# Side-chain swaps in an antibody against the ARAP2 PH domain

The modelled antibody covered a stretch of beta strands and a neighbouring helix on its target, a PH domain of human Arf-GAP with Rho-GAP domain, ANK repeat and PH domain-containing protein 2 (ARAP2). This surface mixed charged and polar side chains with small hydrophobic patches. All structures and binding outcomes here were computed, not measured.

Target sequence: KKVKSGWLDKLSPQGKRMFQKRWVKFDGLSISYYNNEKEMYSKGIIPLSAISTVRVQGDNKFEVVTTQRTFVFRVEKEEERNDWISILLNALK

Starting antibody Fv: VH: QVQLVQSGAEVKKPGASVKVSCKASGYIFTDRNIHWVRQAPGQGLEWMGYIDPDDGETKYNEKFKGKATMTSDTSASTAYMELSSLRSDDTAVYYCAREGIVDGQYDTYWGQGTTVTVSS VL: DIVMTQSPSTLSASVGDRVTITCKASQSVVILLAWYQQKPGKAPKLLISDASKLVSGVPSRFSGSGSGTEFTLTISSLQPDDFATYFCQQLFNFPFTFGQGTKLEIK

This is the structural model for those sequences.
């Protein structure tokens, strides 16, 4: 199984919708996000089983669509966005 | 029900401009991008770009930069596309479309199309 | 730009036939591929999303398969309502290009 981790911007769920820096890990089964790469406990987890699809957005963003909400992530480069999307969609197959 | 209703057919002379409108209803207008798609007579579909009504962000197919300008008016729940310096090969049907998620699955909603005819 | 090439360009078939339309991408789009049906004078209608997911309300005789660079749309038993033009569209990278279309005609 392919895995990936890195610093991403993640759109906040409520209030003033702002991007926040998160260390994001995909371990082949779930996406976990943390304040930094050294934290033991995640701020949140998105199980692969909850993901309906992953969609491309402009400004180097992508959406992780779940039954409860849509998570929005942003990266610095288009090719990095495409790599995250490819890894996640291949795992969903 | 999600609906996109476009402005009526236009006949223009070369060199003129045209502004096509796309009025949205049945959802919160700022929640989803509005895409524009062109179809020349007897031809296939061509993606032109989108506008995000929430912040005005646009993404253009490079082919249409300088030709098309996409805007929106959130108070009127309406997206617009203006075509400038019209030529005969701009003759086409122009569609607006909204993407969406229905039961966790991608779906689309389309306007009825606006025919723009450019002739001398 | 990712070039989407459909085959065949025109297909003649009879009611009850099984038909298959192919869409080939110039680079991998993983599964971000949609299929549309368009009848004369009308906007396209989405049939299939994410290569294989049937849109609600679309008859079950329509199915899609494939990933990466090669995709198929299959109609298992052609009905009179199915004579139309079919387009694929990749949604992996901008610009979101369409295939050139396949016209399905009555034989």
């Amino acid at each position: 199984k392919k895995v990936k981790s890195g610093w991403l911007d993640k759109l906040s769920p409520q209030g003033k919708r702002m991007f926040q820096k998160r260390w994001v890990k995909f371990d082949g089964l779930s996406i976990s996000y943390y304040n930094n790469e050294k934290e033991m406990y995640s701020k949140g987890i998105i199980p692969l089983s909850a993901i309906s699809t992953v969609r491309v957005q402009g400004d180097n963003k992508f959406e992780v669509v779940t039954t409860q909400r849509t998570f929005v992530f942003r990266v610095e480069k288009e090719e990095e966005r495409n790599d995250w999307i490819s890894i996640l969609l291949n795992a969903l197959k | 029900q999600v609906q996109l209703v476009q402005s009526g057919a236009e006949v223009k002379k070369p060199g003129a401009s045209v502004k096509v409108s796309c009025k949205a209803s049945g959802y919160i207008f700022t929640d989803r991008n509005i895409h524009w798609v062109r179809q020349a007579p007897g031809q296939g579909l061509e993606w032109m770009g989108y506008i995000d009504p929430d912040d005005g962000e646009t993404k253009y197919n490079e082919k249409f930069k300088g030709k098309a300008t996409m805007t929106s008016d959130t108070s009127a729940s309406t997206a617009y596309m203006e075509l400038s310096s019209l030529r005969s090969d701009d003759t086409a049907v122009y569609y607006c479309a909204r993407e969406g998620i229905v039961d966790g699955q991608y779906d689309t909603y389309w306007g009825q199309g606006t025919t723009v005819t450019v002739s001398s | 730009d990712i070039v989407m090439t459909q085959s065949p360009s025109t297909l003649s078939a009879s009611v009850g036939d099984r038909v298959t339309i192919t869409c080939k991408a110039s680079q991998s789009v993983v599964i971000l591929l949609a299929w549309y049906q368009q009848k004369p004078g009308k906007a396209p209608k989405l049939l299939i999303s994410d290569a294989s997911k049937l849109v609600s309300g679309v008859p079950s005789r329509f199915s899609g398969s494939g990933s990466g660079t090669e995709f198929t749309l299959t109609i298992s038993s052609l009905q009179p309502d199915d004579f139309a033009t079919y387009f694929c569209q990749q949604l992996f990278n901008f610009p979101f290009t369409f295939g050139q279309g396949t016209k399905l005609e009555i034989k």

Residues are numbered sequentially along each chain, not by an antibody scheme. Each step was made on, and compared with, the parent sequence, meaning the best design up to that point.

1. Heavy-chain E99Q removed the charge from a CDR-H3 glutamate that formed a salt bridge with target R55. In this variant, the binder's predicted hold on the target was far weaker, and the swap was dropped. The antibody could no longer be placed reliably on the target. Since glutamine is close to glutamate in size, the lost negative charge was the likely cause.

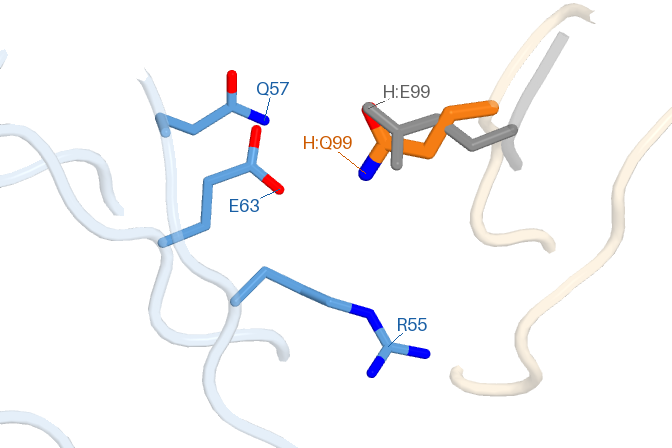
Heavy-chain E99Q beside target R55, Q57 and E63, with the old side chain gray, the new one orange and target residues blue. Throughout, dashed lines are the polar contacts of just the one model drawn; the text counts only contacts that most of the models share.

2. This step combined heavy-chain N33Y+E57Y with light-chain K53Y+L91V. Heavy-chain N33 had hydrogen-bonded to target Q57, and heavy-chain E57 had paired with target K61 while lying near the like-charged D59. Light-chain K53 had bonded to the backbone of target S52, and light-chain L91 had grazed target V56. The set was predicted to be detrimental to binding and was not kept. Heavy-chain Y33 still bonded to target Q57, and heavy-chain Y57 lay against target G58 and D59, bonding to the latter's backbone. Light-chain Y53 made no lasting contact, and light-chain V91 only brushed the target. Losing the salt bridge and the S52 bond may have outweighed the new packing, though no single swap could be blamed.

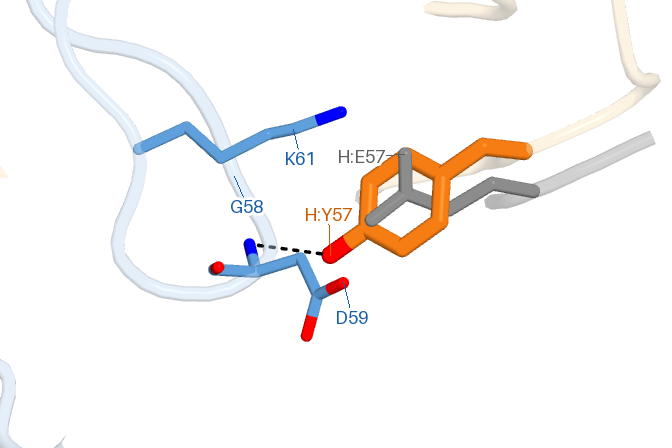
Heavy-chain E57Y with target G58, D59 and K61.

3. Heavy-chain G104L added a side chain in CDR-H3, where glycine had only skimmed target S52 and T53. With this swap, the modelled association seemed to improve, and the variant became the parent sequence. The leucine rested against target T67, which may have supplied useful nonpolar contact in this version of the interface.

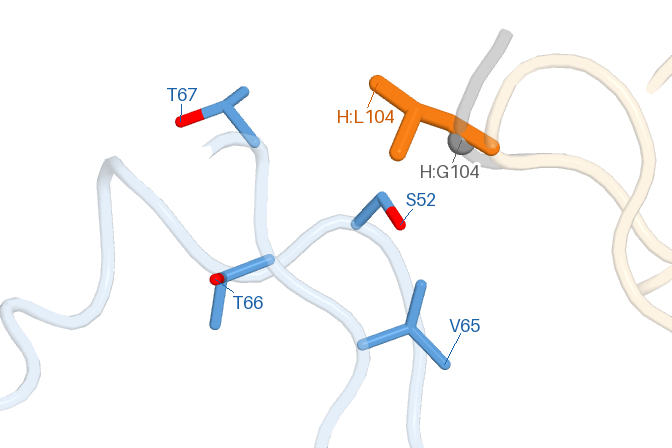
Heavy-chain G104L with target S52, V65, T66 and T67.

4. Heavy-chain Y106L replaced a CDR-H3 tyrosine that lay against target R55. Predicted binding deteriorated sharply, so the tyrosine stayed. No dependable bound arrangement emerged from which to read new contacts. An aromatic ring can lie flat against an arginine, and this parent sequence may have relied on that to hold R55.

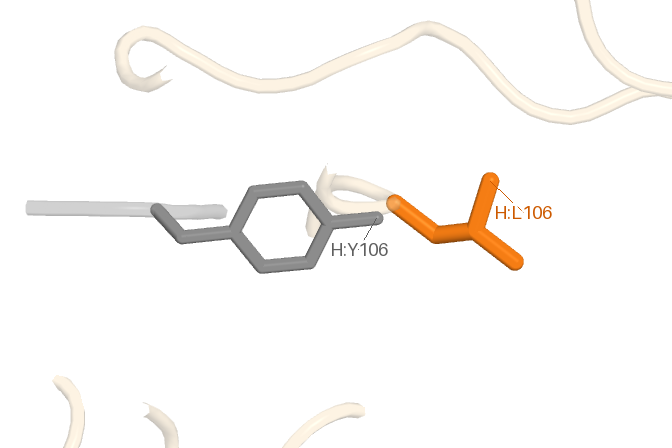
Heavy-chain Y106L, with the old binder laid onto the new pose and no target residue near enough to draw.

5. Heavy-chain D54Y+T108V came together with light-chain K53R+L91E. Neither heavy-chain residue had touched the target consistently, while light-chain K53 had bonded to the backbone of target S52 and light-chain L91, in CDR-L3, had grazed target V56. The variant's predicted affinity came out ahead, and all four swaps entered the parent sequence. Light-chain E91 formed a salt bridge with target R55, and light-chain R53 kept the backbone bond. Heavy-chain Y54 leaned on target R17, while heavy-chain V108 stayed out of contact. Nearby, heavy-chain Y50 moved its hydrogen bond from the backbone of target G58 to that of D59. Giving R55 another acidic partner was a plausible source of the gain, but this step did not isolate it.

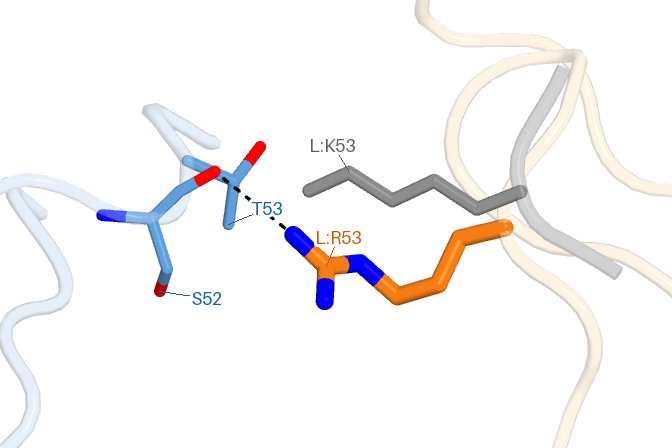
Light-chain K53R with target S52 and T53.

6. Heavy-chain Y50N shortened a CDR-H2 residue that covered target G58 and bonded to the backbone of D59. The prediction put the variant about on par with the parent sequence, which was retained. The asparagine had no stable contact, but salt bridges appeared from heavy-chain D31 to target R17 and from heavy-chain E99 to target R55, a pairing that came and went between models. Either the tyrosine contributed little or contacts elsewhere made up for it.

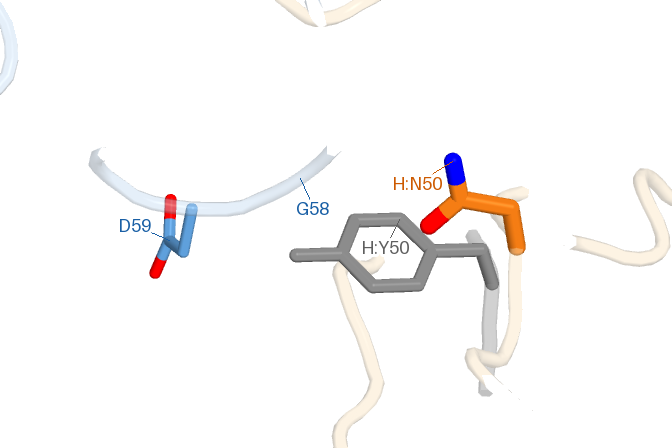
Heavy-chain Y50N with target G58 and D59.

7. Heavy-chain I101W enlarged a CDR-H3 residue that sat against target V65. The binder's computed hold was essentially unchanged, and isoleucine stayed. Tryptophan reached target T53 as well as V65, and heavy-chain D52 gained a salt bridge with target R17. The patch apparently had room for a larger hydrophobic group without rewarding it.

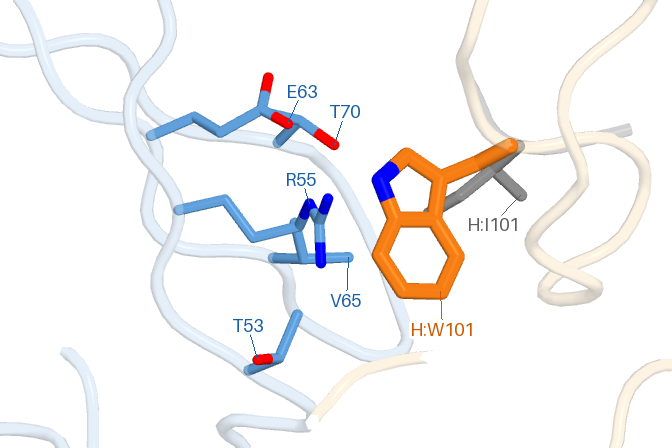
Heavy-chain I101W with target T53, R55, E63, V65 and T70.

8. Light-chain N93K put a positive charge in CDR-L3, where asparagine had hydrogen-bonded to R81 on the target's helix. The swap was predicted to be roughly neutral for binding and was not adopted. Lysine made only glancing contact with target E78, R81 and N82, while heavy-chain D31 paired with target R17. The original hydrogen bond thus seemed dispensable or easily offset.

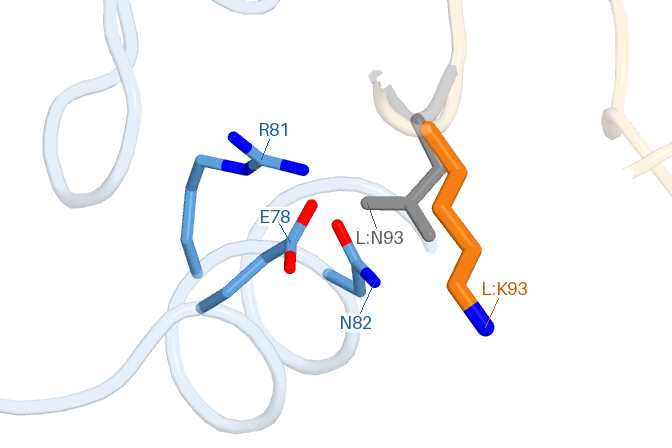
Light-chain N93K with target E78, R81 and N82.

9. Light-chain D50H replaced a CDR-L2 aspartate that hydrogen-bonded to target T53 and formed a salt bridge with R55. With histidine, the modelled association seemed to deteriorate, so the aspartate was kept. Histidine bonded to and pressed against T53, but the bridge to R55 was gone. Heavy-chain R32 also lost its pairing with target E63 and sat near the like-charged R55. Because the T53 bond survived, a poorer charge balance around R55 was the likelier explanation.

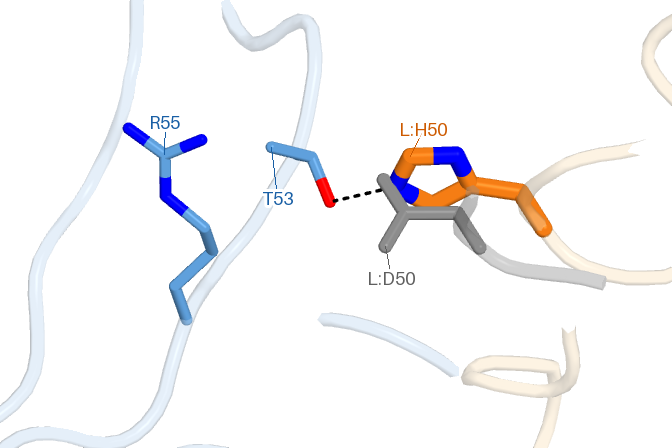
Light-chain D50H with target T53 and R55.

10. Heavy-chain E57S+Q105M+Y106L was combined with light-chain E91L. Heavy-chain E57 had paired with target K61, and heavy-chain Q105 had made no regular contact. The other two residues had engaged target R55, heavy-chain Y106 through packing and a hydrogen bond, and light-chain E91 through a salt bridge. Predicted affinity came out far behind that of the parent sequence, and the set was discarded. The antibody shifted on the target. Heavy-chain M105 settled against target S52, T53 and V65, but heavy-chain L106 lost touch, and heavy-chain S57 and light-chain L91 made only faint contacts. Removing both the ring and the acid from R55 probably hurt, although the lost K61 pairing may also have mattered.

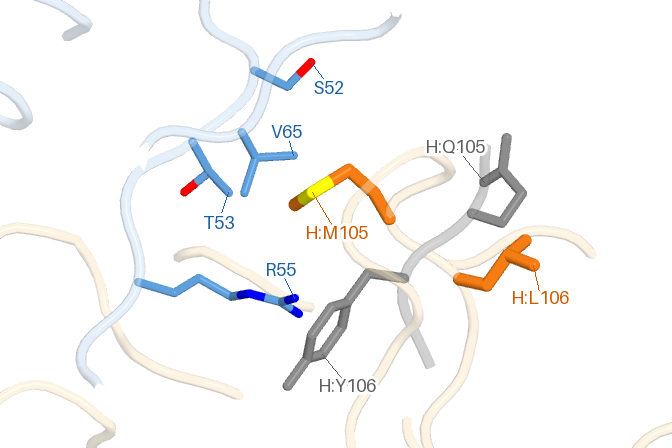
Heavy-chain Q105M+Y106L with target S52, T53, R55 and V65.

11. Light-chain I31M changed a CDR-L1 residue that rested on target L89. Binding was expected to be about level with the parent sequence, which stood. Methionine kept that contact and extended to target K93, while contacts with target R17, V65 and S52 lapsed elsewhere. Either hydrophobic side chain appeared adequate for this part of the helix.

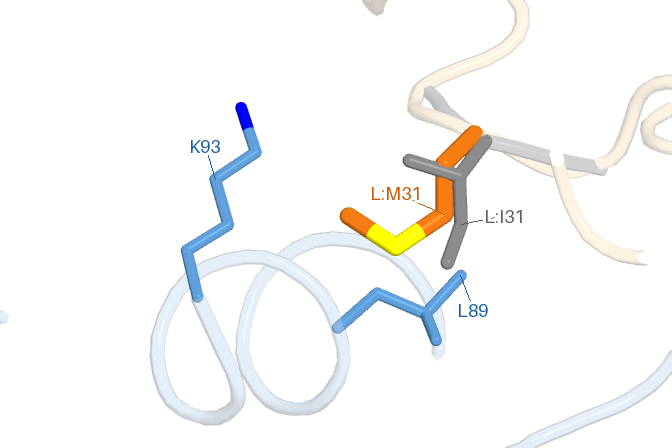
Light-chain I31M with target L89 and K93.

12. Heavy-chain Y54D restored the starting aspartate in CDR-H2, where tyrosine had leaned on target R17. The binder's predicted hold stayed about the same, and tyrosine was carried forward. Aspartate scarcely reached R17, but heavy-chain D31 paired with that arginine and heavy-chain E99 with target R55. This reversal suggested that the tyrosine was not needed to sustain the gain of step 5.

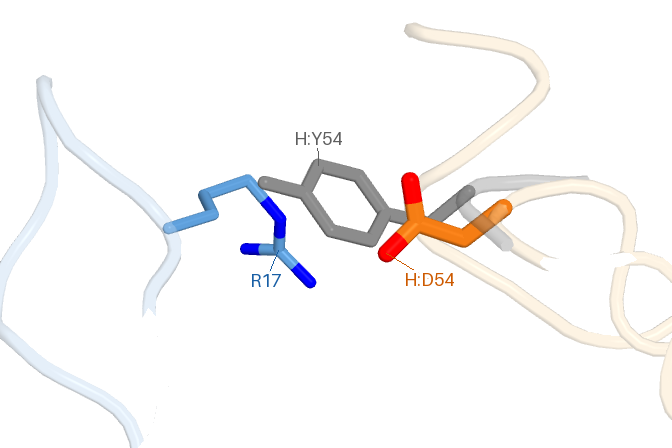
Heavy-chain Y54D with target R17.

13. Heavy-chain Y106L was tried alone again, now on a parent sequence carrying the step 5 swaps, in which the tyrosine both lay against and hydrogen-bonded to target R55. Here it was predicted to be slightly beneficial, and the variant became the parent sequence. Leucine kept the packing without the hydrogen bond, and light-chain R53 gained a further bond to target S52. In steps 4 and 10, where this swap had accompanied large losses, light-chain position 91 had been leucine. A glutamate there may have secured R55 well enough to make the ring unnecessary, though other residues differed too.

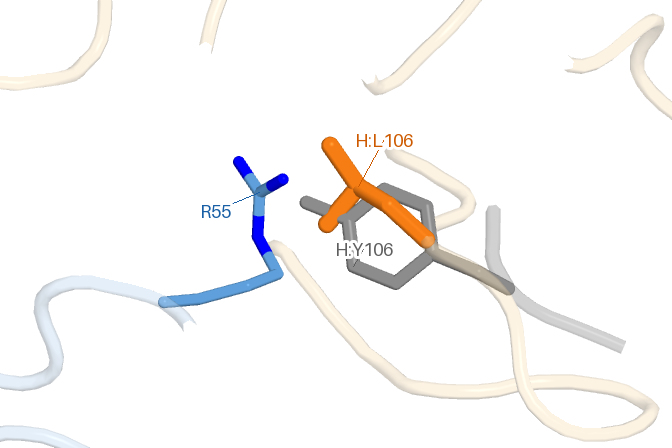
Heavy-chain Y106L with target R55.

14. Heavy-chain L104G removed a leucine that touched target S52 and T67 and bonded to S52 through its own backbone. With glycine restored, the modelled association seemed to hold, and the parent sequence was left as it was. Glycine only skimmed target S52, T53 and V65, while heavy-chain D31 and E99 formed salt bridges with target R17 and R55, respectively. The leucine that had helped in step 3 apparently mattered less once the rest of the interface had changed.

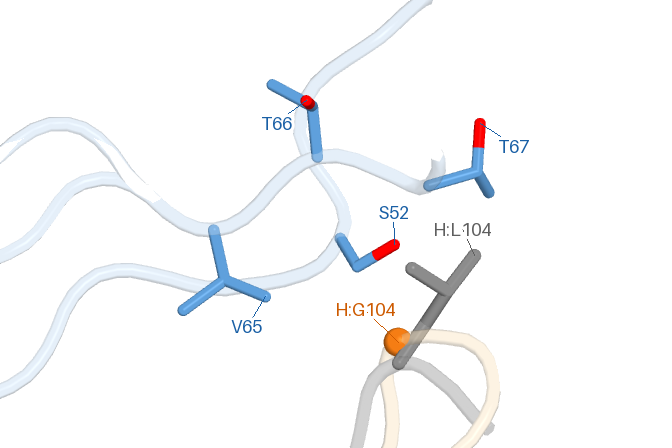
Heavy-chain L104G with target S52, V65, T66 and T67.

The best design overall came from step 13 and carried heavy-chain D54Y+G104L+Y106L+T108V with light-chain K53R+L91E. It was predicted to bind far better than the starting antibody, and its interface was modelled with confidence.

Final sequence: VH: QVQLVQSGAEVKKPGASVKVSCKASGYIFTDRNIHWVRQAPGQGLEWMGYIDPYDGETKYNEKFKGKATMTSDTSASTAYMELSSLRSDDTAVYYCAREGIVDLQLDVYWGQGTTVTVSS VL: DIVMTQSPSTLSASVGDRVTITCKASQSVVILLAWYQQKPGKAPKLLISDASRLVSGVPSRFSGSGSGTEFTLTISSLQPDDFATYFCQQEFNFPFTFGQGTKLEIK

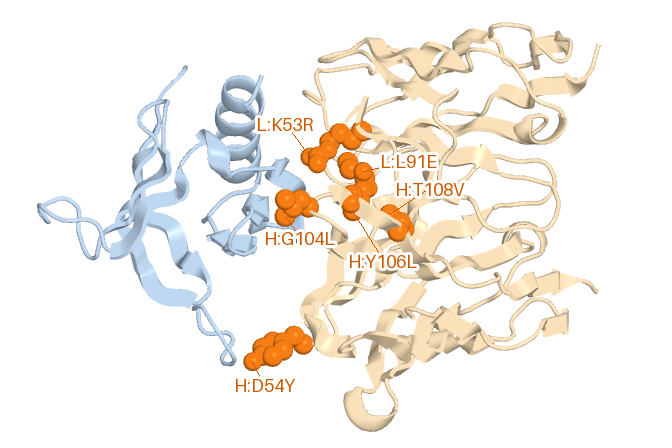
The whole final complex, with the target pale blue, the binder pale orange and side chains that differ from the start as orange spheres.

Above all, the predictions favored acidic side chains around target R55. Light-chain D50 and E91 paired with it in the final model. Heavy-chain E99 did not, but its charge had appeared essential at the start. Heavy-chain position 106 called for a side chain that could lie against R55, with leucine serving only in a background that included light-chain E91.

Around that centre, the favored design placed hydrophobic residues on hydrophobic patches: light-chain V30, I31 and L32 on target L89, light-chain F92 on target I85, light-chain F94 and F96 on target V56, and heavy-chain I101 on target V65. It also matched charges, with heavy-chain D52 and E57 facing target K61 and heavy-chain R32 facing target E63. Most of these positions were never varied alone.

Heavy-chain positions 50, 54 and 101 and light-chain positions 31 and 93 tolerated the single swaps tried, while the value of heavy-chain L104 depended on its background. The predictions argued against removing negative charge near target R55, and against trading salt bridges for extra packing.